The binder covered a surface made mostly of loops on a YtkA-like domain-containing protein from an unclassified Bradyrhizobium. Several methionines and a histidine offered places for nonpolar packing, with acidic side chains alongside.

Target sequence: MRTIVCMLVAVAALTAGYPQAAHGQVRAKAAVTCVSAGQVLEYDCTIRLANARSGEPLSGLTVSVGADMPSMPGMHNVRAVKATEQAEKGAYKVRLELEMHGDWAVQIDLRGAVRDRVISMLRFEEADVTDVKPSSGRRGH

Starting minibinder, 79 residues: DIERLLEYVEMLYREFRKIPIRKVKGMLRRLVRRLREPPELRRAAEEFERAVAEAESEEDVERILRRILEKLREVRRRQ

Predicted starting complex, target first:
Amino acid sequence: MRTIVCMLVAVAALTAGYPQAAHGQVRAKAAVTCVSAGQVLEYDCTIRLANARSGEPLSGLTVSVGADMPSMPGMHNVRAVKATEQAEKGAYKVRLELEMHGDWAVQIDLRGAVRDRVISMLRFEEADVTDVKPSSGRRGH
Amino acid sequence: DIERLLEYVEMLYREFRKIPIRKVKGMLRRLVRRLREPPELRRAAEEFERAVAEAESEEDVERILRRILEKLREVRRRQ
Repeated sequence: MRTIVCMLVAVAALTAGYPQAAHGQVRAKAAVTCVSAGQVLEYDCTIRLANARSGEPLSGLTVSVGADMPSMPGMHNVRAVKATEQAEKGAYKVRLELEMHGDWAVQIDLRGAVRDRVISMLRFEEADVTDVKPSSGRRGH
Repeated sequence: DIERLLEYVEMLYREFRKIPIRKVKGMLRRLVRRLREPPELRRAAEEFERAVAEAESEEDVERILRRILEKLREVRRRQ
């Protein structure tokens, strides 16, 4: 005995609403991840740019990436390099060549529909790159 | 600022063997130029400038960095 009951589950929740982040004064935030490029002092970095308010990815920008050591500003010759936009929305890749390991202010200059400058503090080691976070006052033993 | 200079030179002393010597010499020239700014370092900086210009080996670079560290530590102790 056959009995087939067809389901129809129509789940179409398309919210076409947009936040009003269409102003020319959009502020950006950046998430930066870097890995060693397998050569000394060279790193492949992925920069994910988003609208600081809405969190929406920021595509189609001209992205220029430089770096400086906060400990000795202006002591290093690290030229800004253009990042290459990736298929993932808001993602940009760049190869950074640094002069030494340590803490660097990675300077991300944005041009196009968004004009902004975002600074990411990173610690570059031989194999690892990590975020530099402000030390919180703590009272341990 | 002596503490900032000392931290930088200590970092460079740890790292210089991983850096091409031509680049290290450029970094040393910039460092020594900065060292001329405080009056208490100016005479030493002039001596360091000559040593940097003549440096050809990692041993030369190490010696220069060690002398700079010793001088910066000496100056810090007087403060």

All structures and outcomes here were computed, and none was tested by experiment.

On the binder's first helix, L5, Y8, M11 and E15 lay against a patch formed by target M69, M72, M75, H76 and M100. Binder I19, in the following loop, touched target L41. On the second helix, M27 met target E99 and M100, while R30, L31 and R34 gathered around target M75. Throughout, the binder residues named are numbered below 40, and the target residues 40 or above.

The first mutant combined E15D and M27I. Binder E15 had rested on target M100, and M27 on E99 and M100. The modelled interface improved greatly, and this mutant became the running best. D15 had no steady contact, I27 lay against target H76 and E99, and binder R4 gained packing on M72. The shorter side chains may have let the helices settle more snugly, although neither mutation could be credited alone.

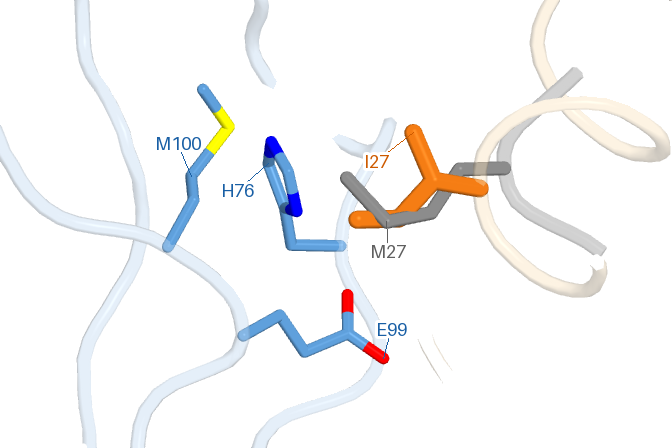
M27I is shown with the old side chain in gray, the new one in orange, and target H76, E99 and M100 in blue. Throughout, dashed lines are the polar contacts of just the one model drawn; the description keeps to bonds found in a majority of the models.

Y8W, R34F and E37R were made on that background. Binder Y8 had touched target M72, M75, H76 and M100 and hydrogen-bonded to H76; R34 had touched M75, and E37 had no steady partner. The modelled interface deteriorated sharply. W8 and F34 kept their predecessors' contacts, but binder R4, I27 and L31 each lost packing, suggesting that this combination disturbed the surrounding fit.

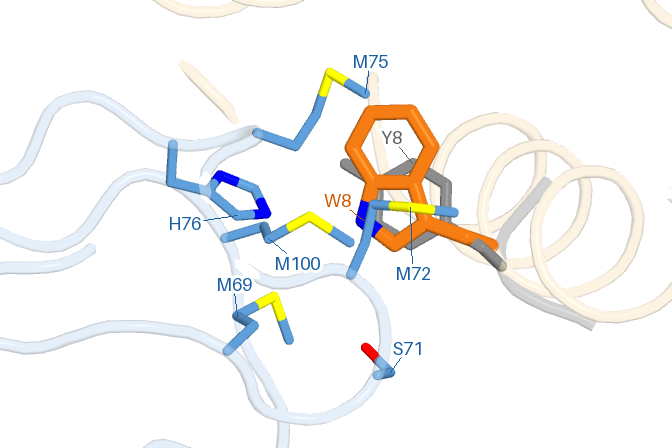
Y8W is shown among target M72, M75, H76 and M100.

Next came Y8L, K23Y and R30Y, made, like every later mutant, on the running best. Besides the Y8 ring, these replaced two salt-bridging residues: binder K23 had paired with target E97, and R30 with E99 while also bonding to the M75 backbone. The mutations were expected to reduce affinity greatly. No reliable pose emerged, plausibly because both charge pairs and the ring's packing were removed together.

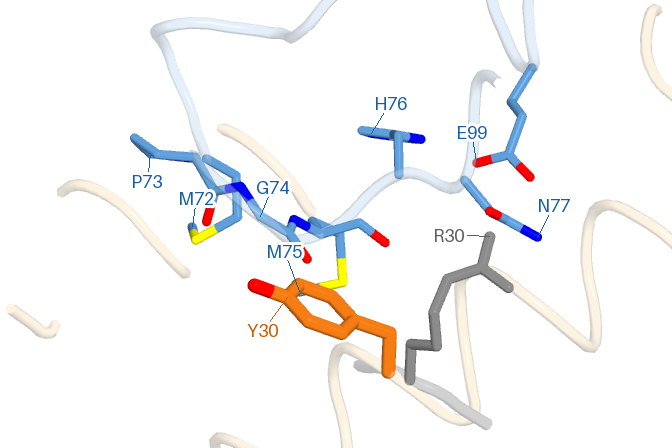
R30Y is laid onto the earlier pose, near target M75, H76 and E99.

R4K and Y8K put lysines on the first helix. Binder R4 had hydrogen-bonded to the backbone of target P70 and S71, and Y8 to H76. The modelled interface deteriorated. In a shifted pose, K8 formed a salt bridge with target E99, but K4 lacked the arginine's backbone bonds and binder R30 lost its own to M75. The new charge pair apparently did not repay these losses.

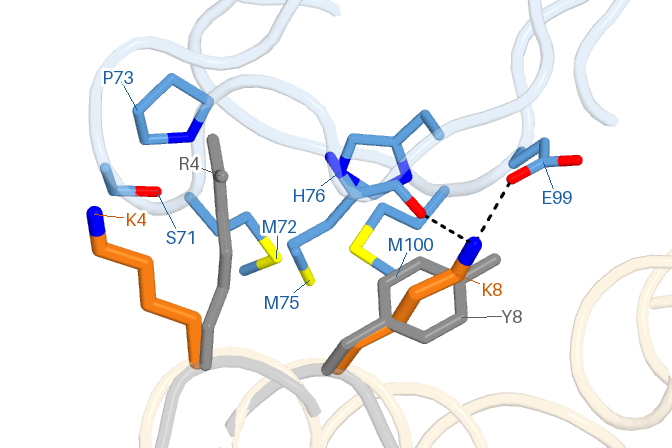
Y8K and R4K appear by target M72, M75 and E99, with the old binder laid onto the new pose.

Another mutant paired Y8W, in the methionine patch, with M11L, where the binder had touched target M69 and M100. This pair was expected to reduce affinity. W8 retained the tyrosine's contacts, but L11 reached only M100, and binder I27 left H76. A branched leucine may have lacked the reach of methionine.

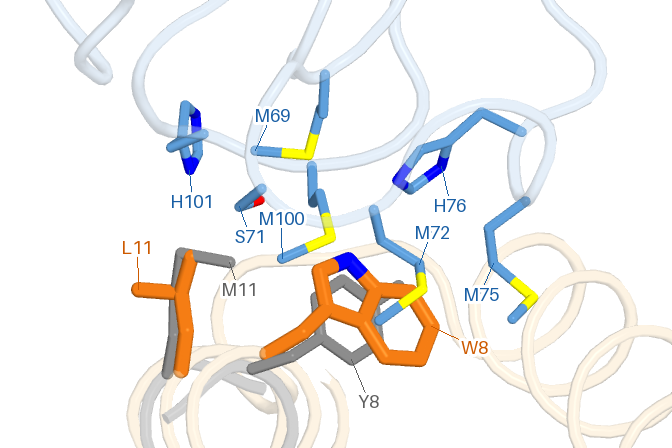
Y8W and M11L are shown with target M69, M72, H76 and M100.

Y8W was then combined with K23H, replacing the binder's partners for target H76 and for L41 and E97, respectively. A large deterioration of the modelled interface followed. W8 touched only M72 and M75, while H23 made a hydrogen bond to E97 in place of the salt bridge. Histidine, shorter and mostly neutral, was probably a poor substitute for lysine, though contacts were lost at both positions.

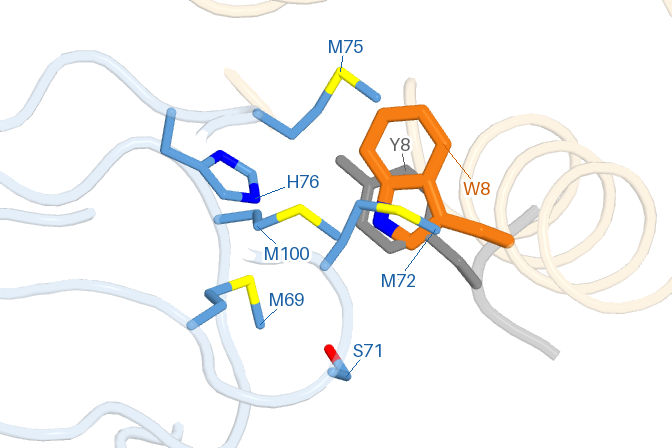
Y8W is drawn beside target M72, M75 and H76.

L5F, K23Y and R30T altered the binder leucine that touched target M72 and the basic residues paired with E97 and E99. Predicted affinity fell steeply, and the binder could not be placed with confidence. Removing both positive charges opposite the glutamates was a likely cause, leaving the effect of F5 unresolved.

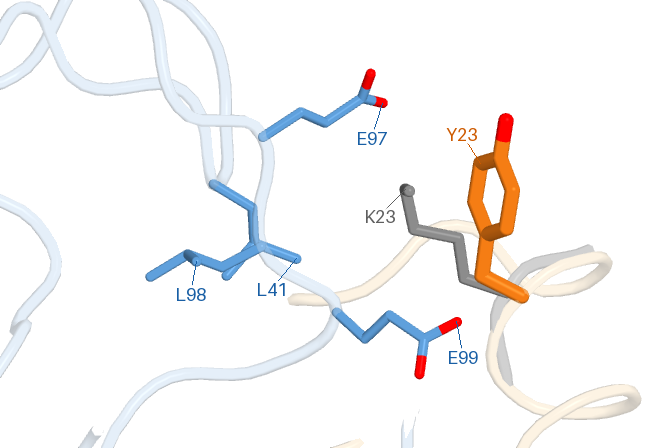
K23Y is superimposed on the earlier pose, beside target L41, E97 and E99.

The next mutant carried L5S, R22Q and I27K. Binder L5 had met target M72, R22 had grazed E97, and I27 had rested on H76 and E99. The modelled interface deteriorated severely, leaving no dependable pose. Lysine might seem suited to a neighbouring glutamate, but the loss of two nonpolar side chains may have outweighed any attraction.

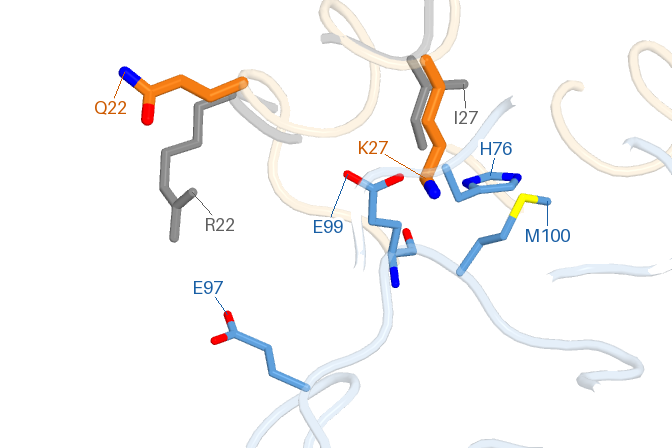
I27K and R22Q are laid onto the earlier pose, near target H76, E97 and E99.

Y8W and R34F were also tried as a pair, replacing two binder residues that touched target M75. The modelled interface deteriorated. F34 reached M72 as well as M75, but W8 made no hydrogen bond to H76, and binder R4 lost its packing on M72. The two new rings may have crowded that methionine.

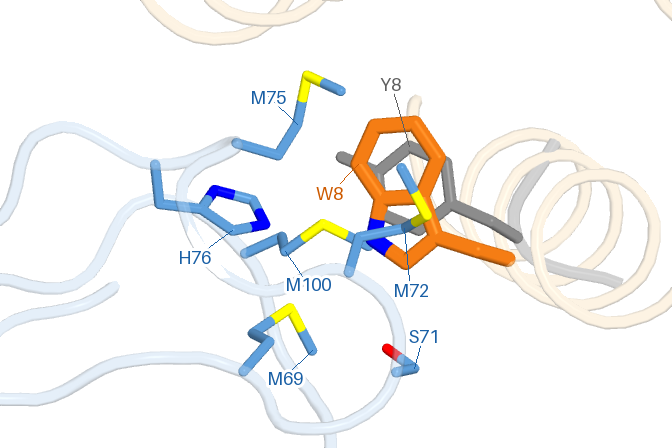
Y8W appears with target M72, M75, H76 and M100.

K23H and R34F changed the second helix, where K23 had paired with target E97 and R34 had lain on M75. Together they were expected to reduce affinity. F34 again reached both M72 and M75, whereas H23 only brushed its surroundings. The extra nonpolar contact seemingly could not replace the salt bridge.

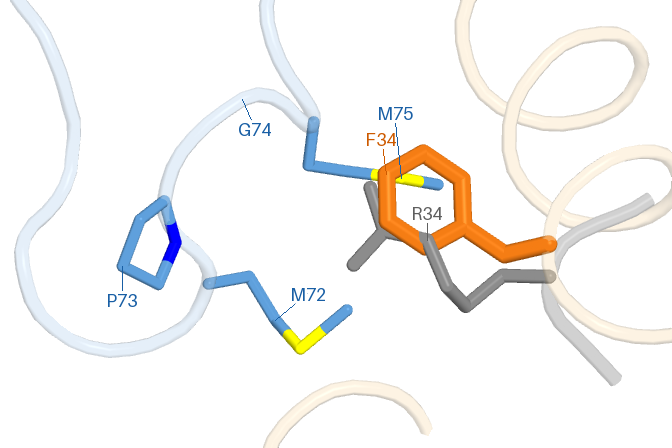
R34F is shown beside target M72, P73, G74 and M75.

M11L and K23H replaced the binder methionine on target M69 and M100 and the lysine on L41 and E97. The result was a deterioration of the modelled interface. L11 lost M69, and H23 only hydrogen-bonded where lysine had formed a salt bridge. Binder R22 took over the pairing with E97, apparently without compensating fully.

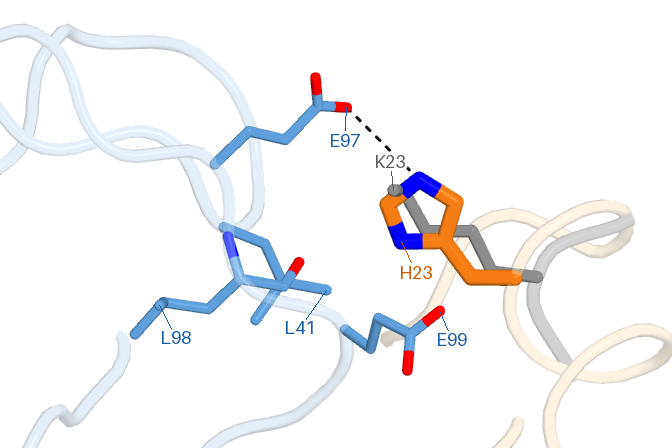
K23H is drawn with target L41, E97, L98 and E99.

Y8L, I19V and L31I changed the binder's ring in the methionine patch and its aliphatic contacts with target M100 and M75. The modelled interface deteriorated greatly, and no trustworthy pose was found. All three replacements were hydrophobic, suggesting that size and shape mattered too.

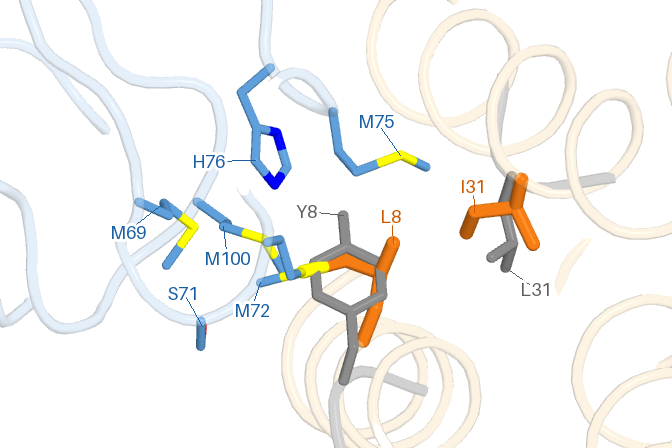
Y8L and L31I are shown near target M72, M75, H76 and M100.

R4Y, L12E and K18A followed. Binder R4 had bonded to the backbone of target P70 and S71, while L12 had lightly touched M100, and K18 had skimmed V40, H101 and E126. A large reduction in affinity was expected. Without a reliable pose the cause remained uncertain, but lost backbone bonds and a new charge beside nonpolar M100 were both candidates.

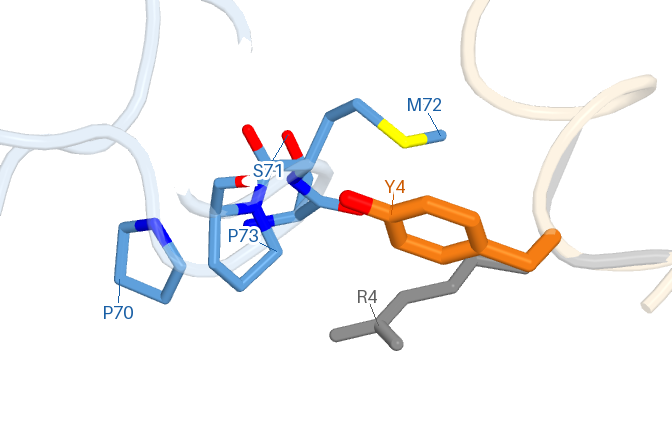
R4Y is laid onto the earlier pose, beside target P70, S71, M72 and P73.

Another mutant combined K18R, at the edge of the interface, K25R, where there was no lasting contact, and I27E, facing target H76 and E99. The modelled interface deteriorated sharply, and the binder's placement became uncertain. The arginines preserved charge, so repulsion between binder E27 and target E99 was the likelier explanation.

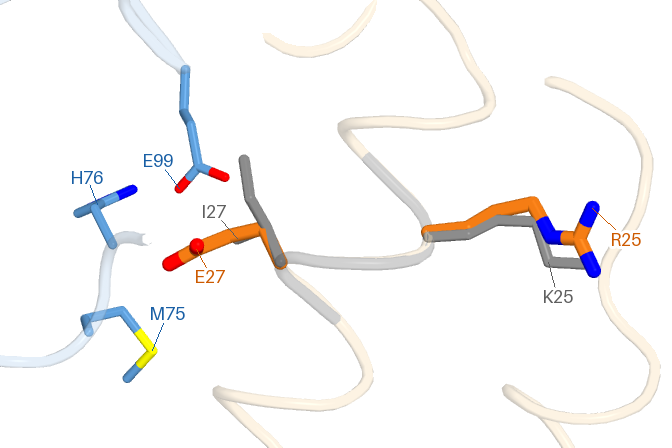
I27E and K25R are superimposed on the earlier pose, with target M75, H76 and E99.

R4M, R22K and R30H replaced binder arginines that had met the target's P70 to P73 stretch, E97, and M75 and E99, respectively. These mutations were expected to reduce affinity greatly. M4 packed without hydrogen bonds, K22 had no steady partner, and H30 touched only target N77. Binder K23 also lost its salt bridge, so the loss of both charge pairs probably contributed.

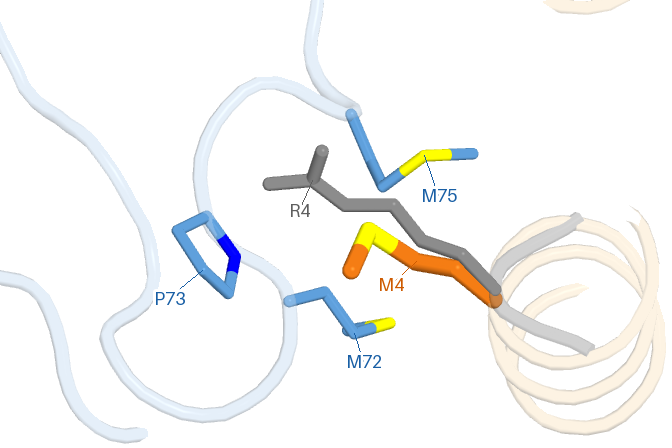
R4M appears by target M72, P73 and M75, with the old binder laid onto the new pose.

L5V, L31Q and R34S altered the binder's packing on target M72, through L5, and on M75, through the other two. The modelled interface deteriorated. V5 only grazed M75, Q31 bonded to its backbone, and S34 had no steady contact. New hydrogen bonds apparently did not make up for the packing surrendered.

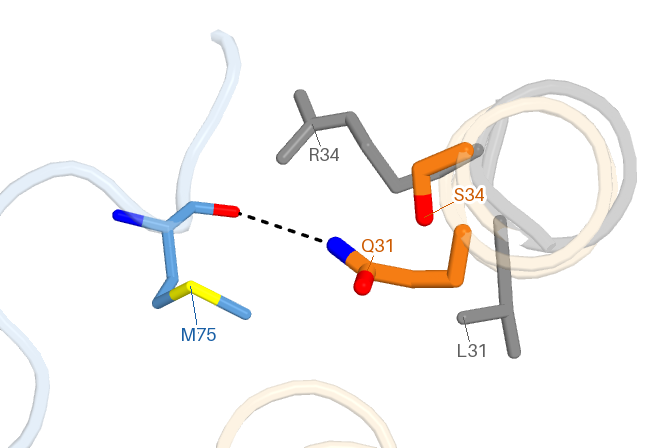
R34S and L31Q are shown by target M75, with the old binder laid onto the new pose.

I19R, K23R and R30L changed the binder's partners for target M100, E97 and E99. A steep reduction in affinity was predicted. The pose shifted, with R19 pairing with E97, R23 with E99, and L30 resting on M75. Binder R4, I27 and L31 lost packing, suggesting that salt bridges had to come from positions compatible with the rest of the fit.

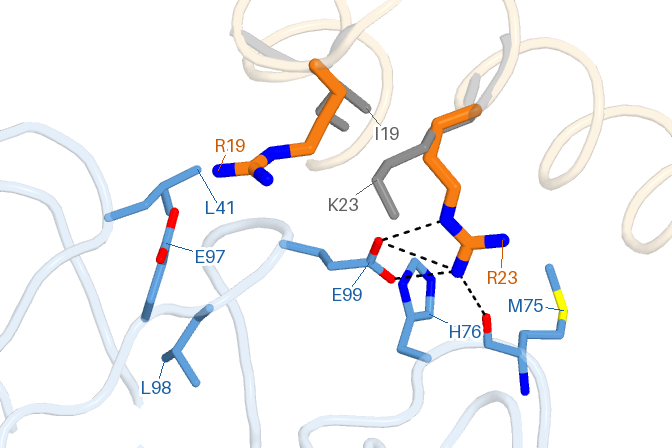
K23R and I19R appear near target M75, E97 and E99, with the old binder laid onto the new pose.

R4Q, K23E and R30Q replaced the basic binder residues bonded to the target's P70 and S71 backbone, E97 and E99. The modelled interface deteriorated severely, with no convincing pose. Neither salt bridge could be kept, and E23 probably repelled target E97.

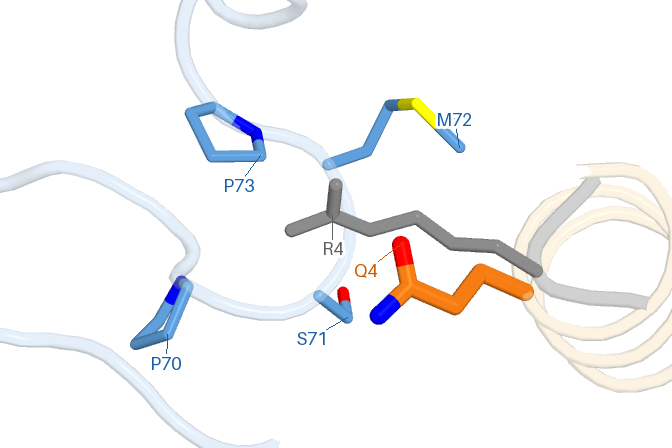
R4Q is laid onto the earlier pose, near target P70, S71, M72 and P73.

L5F, Y8W and F16S changed the first helix. Binder L5 had touched target M72, Y8 had lain in the methionine patch bonded to H76, and F16 had no steady target contact. The modelled interface improved, and this mutant became the running best. W8 packed against M72 and M75 and hydrogen-bonded to the S71 backbone. Binder M11 left M100 and gained S71 and M72, D15 reached M100, and R4 lost its packing on M72. Neither F5 nor S16 steadily touched the target, so contacts did not explain their role. Since Y8W had fared worse in other combinations, they may have helped the helix accommodate it.

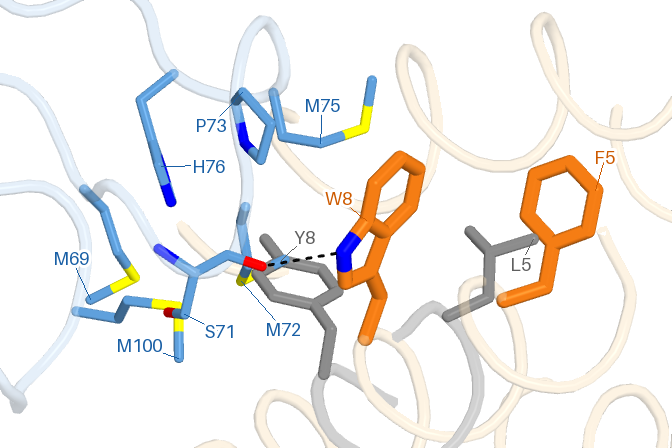
Y8W and L5F are shown with target S71, M72, M75 and H76.

This mutant was the overall best. It carried L5F, Y8W, E15D, F16S and M27I, which together were expected to enhance affinity greatly over the start, and its interface was predicted with confidence.

Final sequence: DIERFLEWVEMLYRDSRKIPIRKVKGILRRLVRRLREPPELRRAAEEFERAVAEAESEEDVERILRRILEKLREVRRRQ

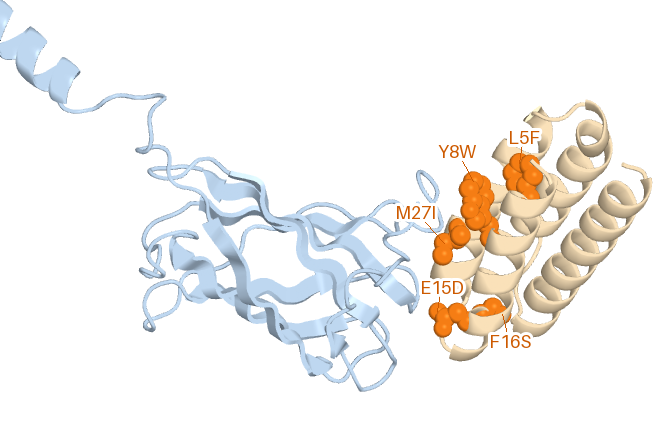
The final complex is shown with the target in pale blue, the binder in pale orange, and side chains that differ from the start as orange spheres.

The predictions favored a binder that covered the target's methionines and paired with its glutamates. Against target M72 and M75, they favored a large aromatic ring at binder position 8, supported by M11, L31 and R34; tryptophan came out ahead of tyrosine only alongside L5F and F16S. Nonpolar I19 and I27 covered target L41, H76 and M100, and the short D15 hydrogen-bonded to H101 in the final model. Long, positive side chains suited binder positions 23 and 30, with K23 pairing with target E97, and R30 with E99 while bonding to the M75 backbone. Although no mutation was tested alone, the predictions disfavored mutants that removed or relocated those charges, placed a charge at position 27, gave up the ring at position 8, or replaced R4 or M11.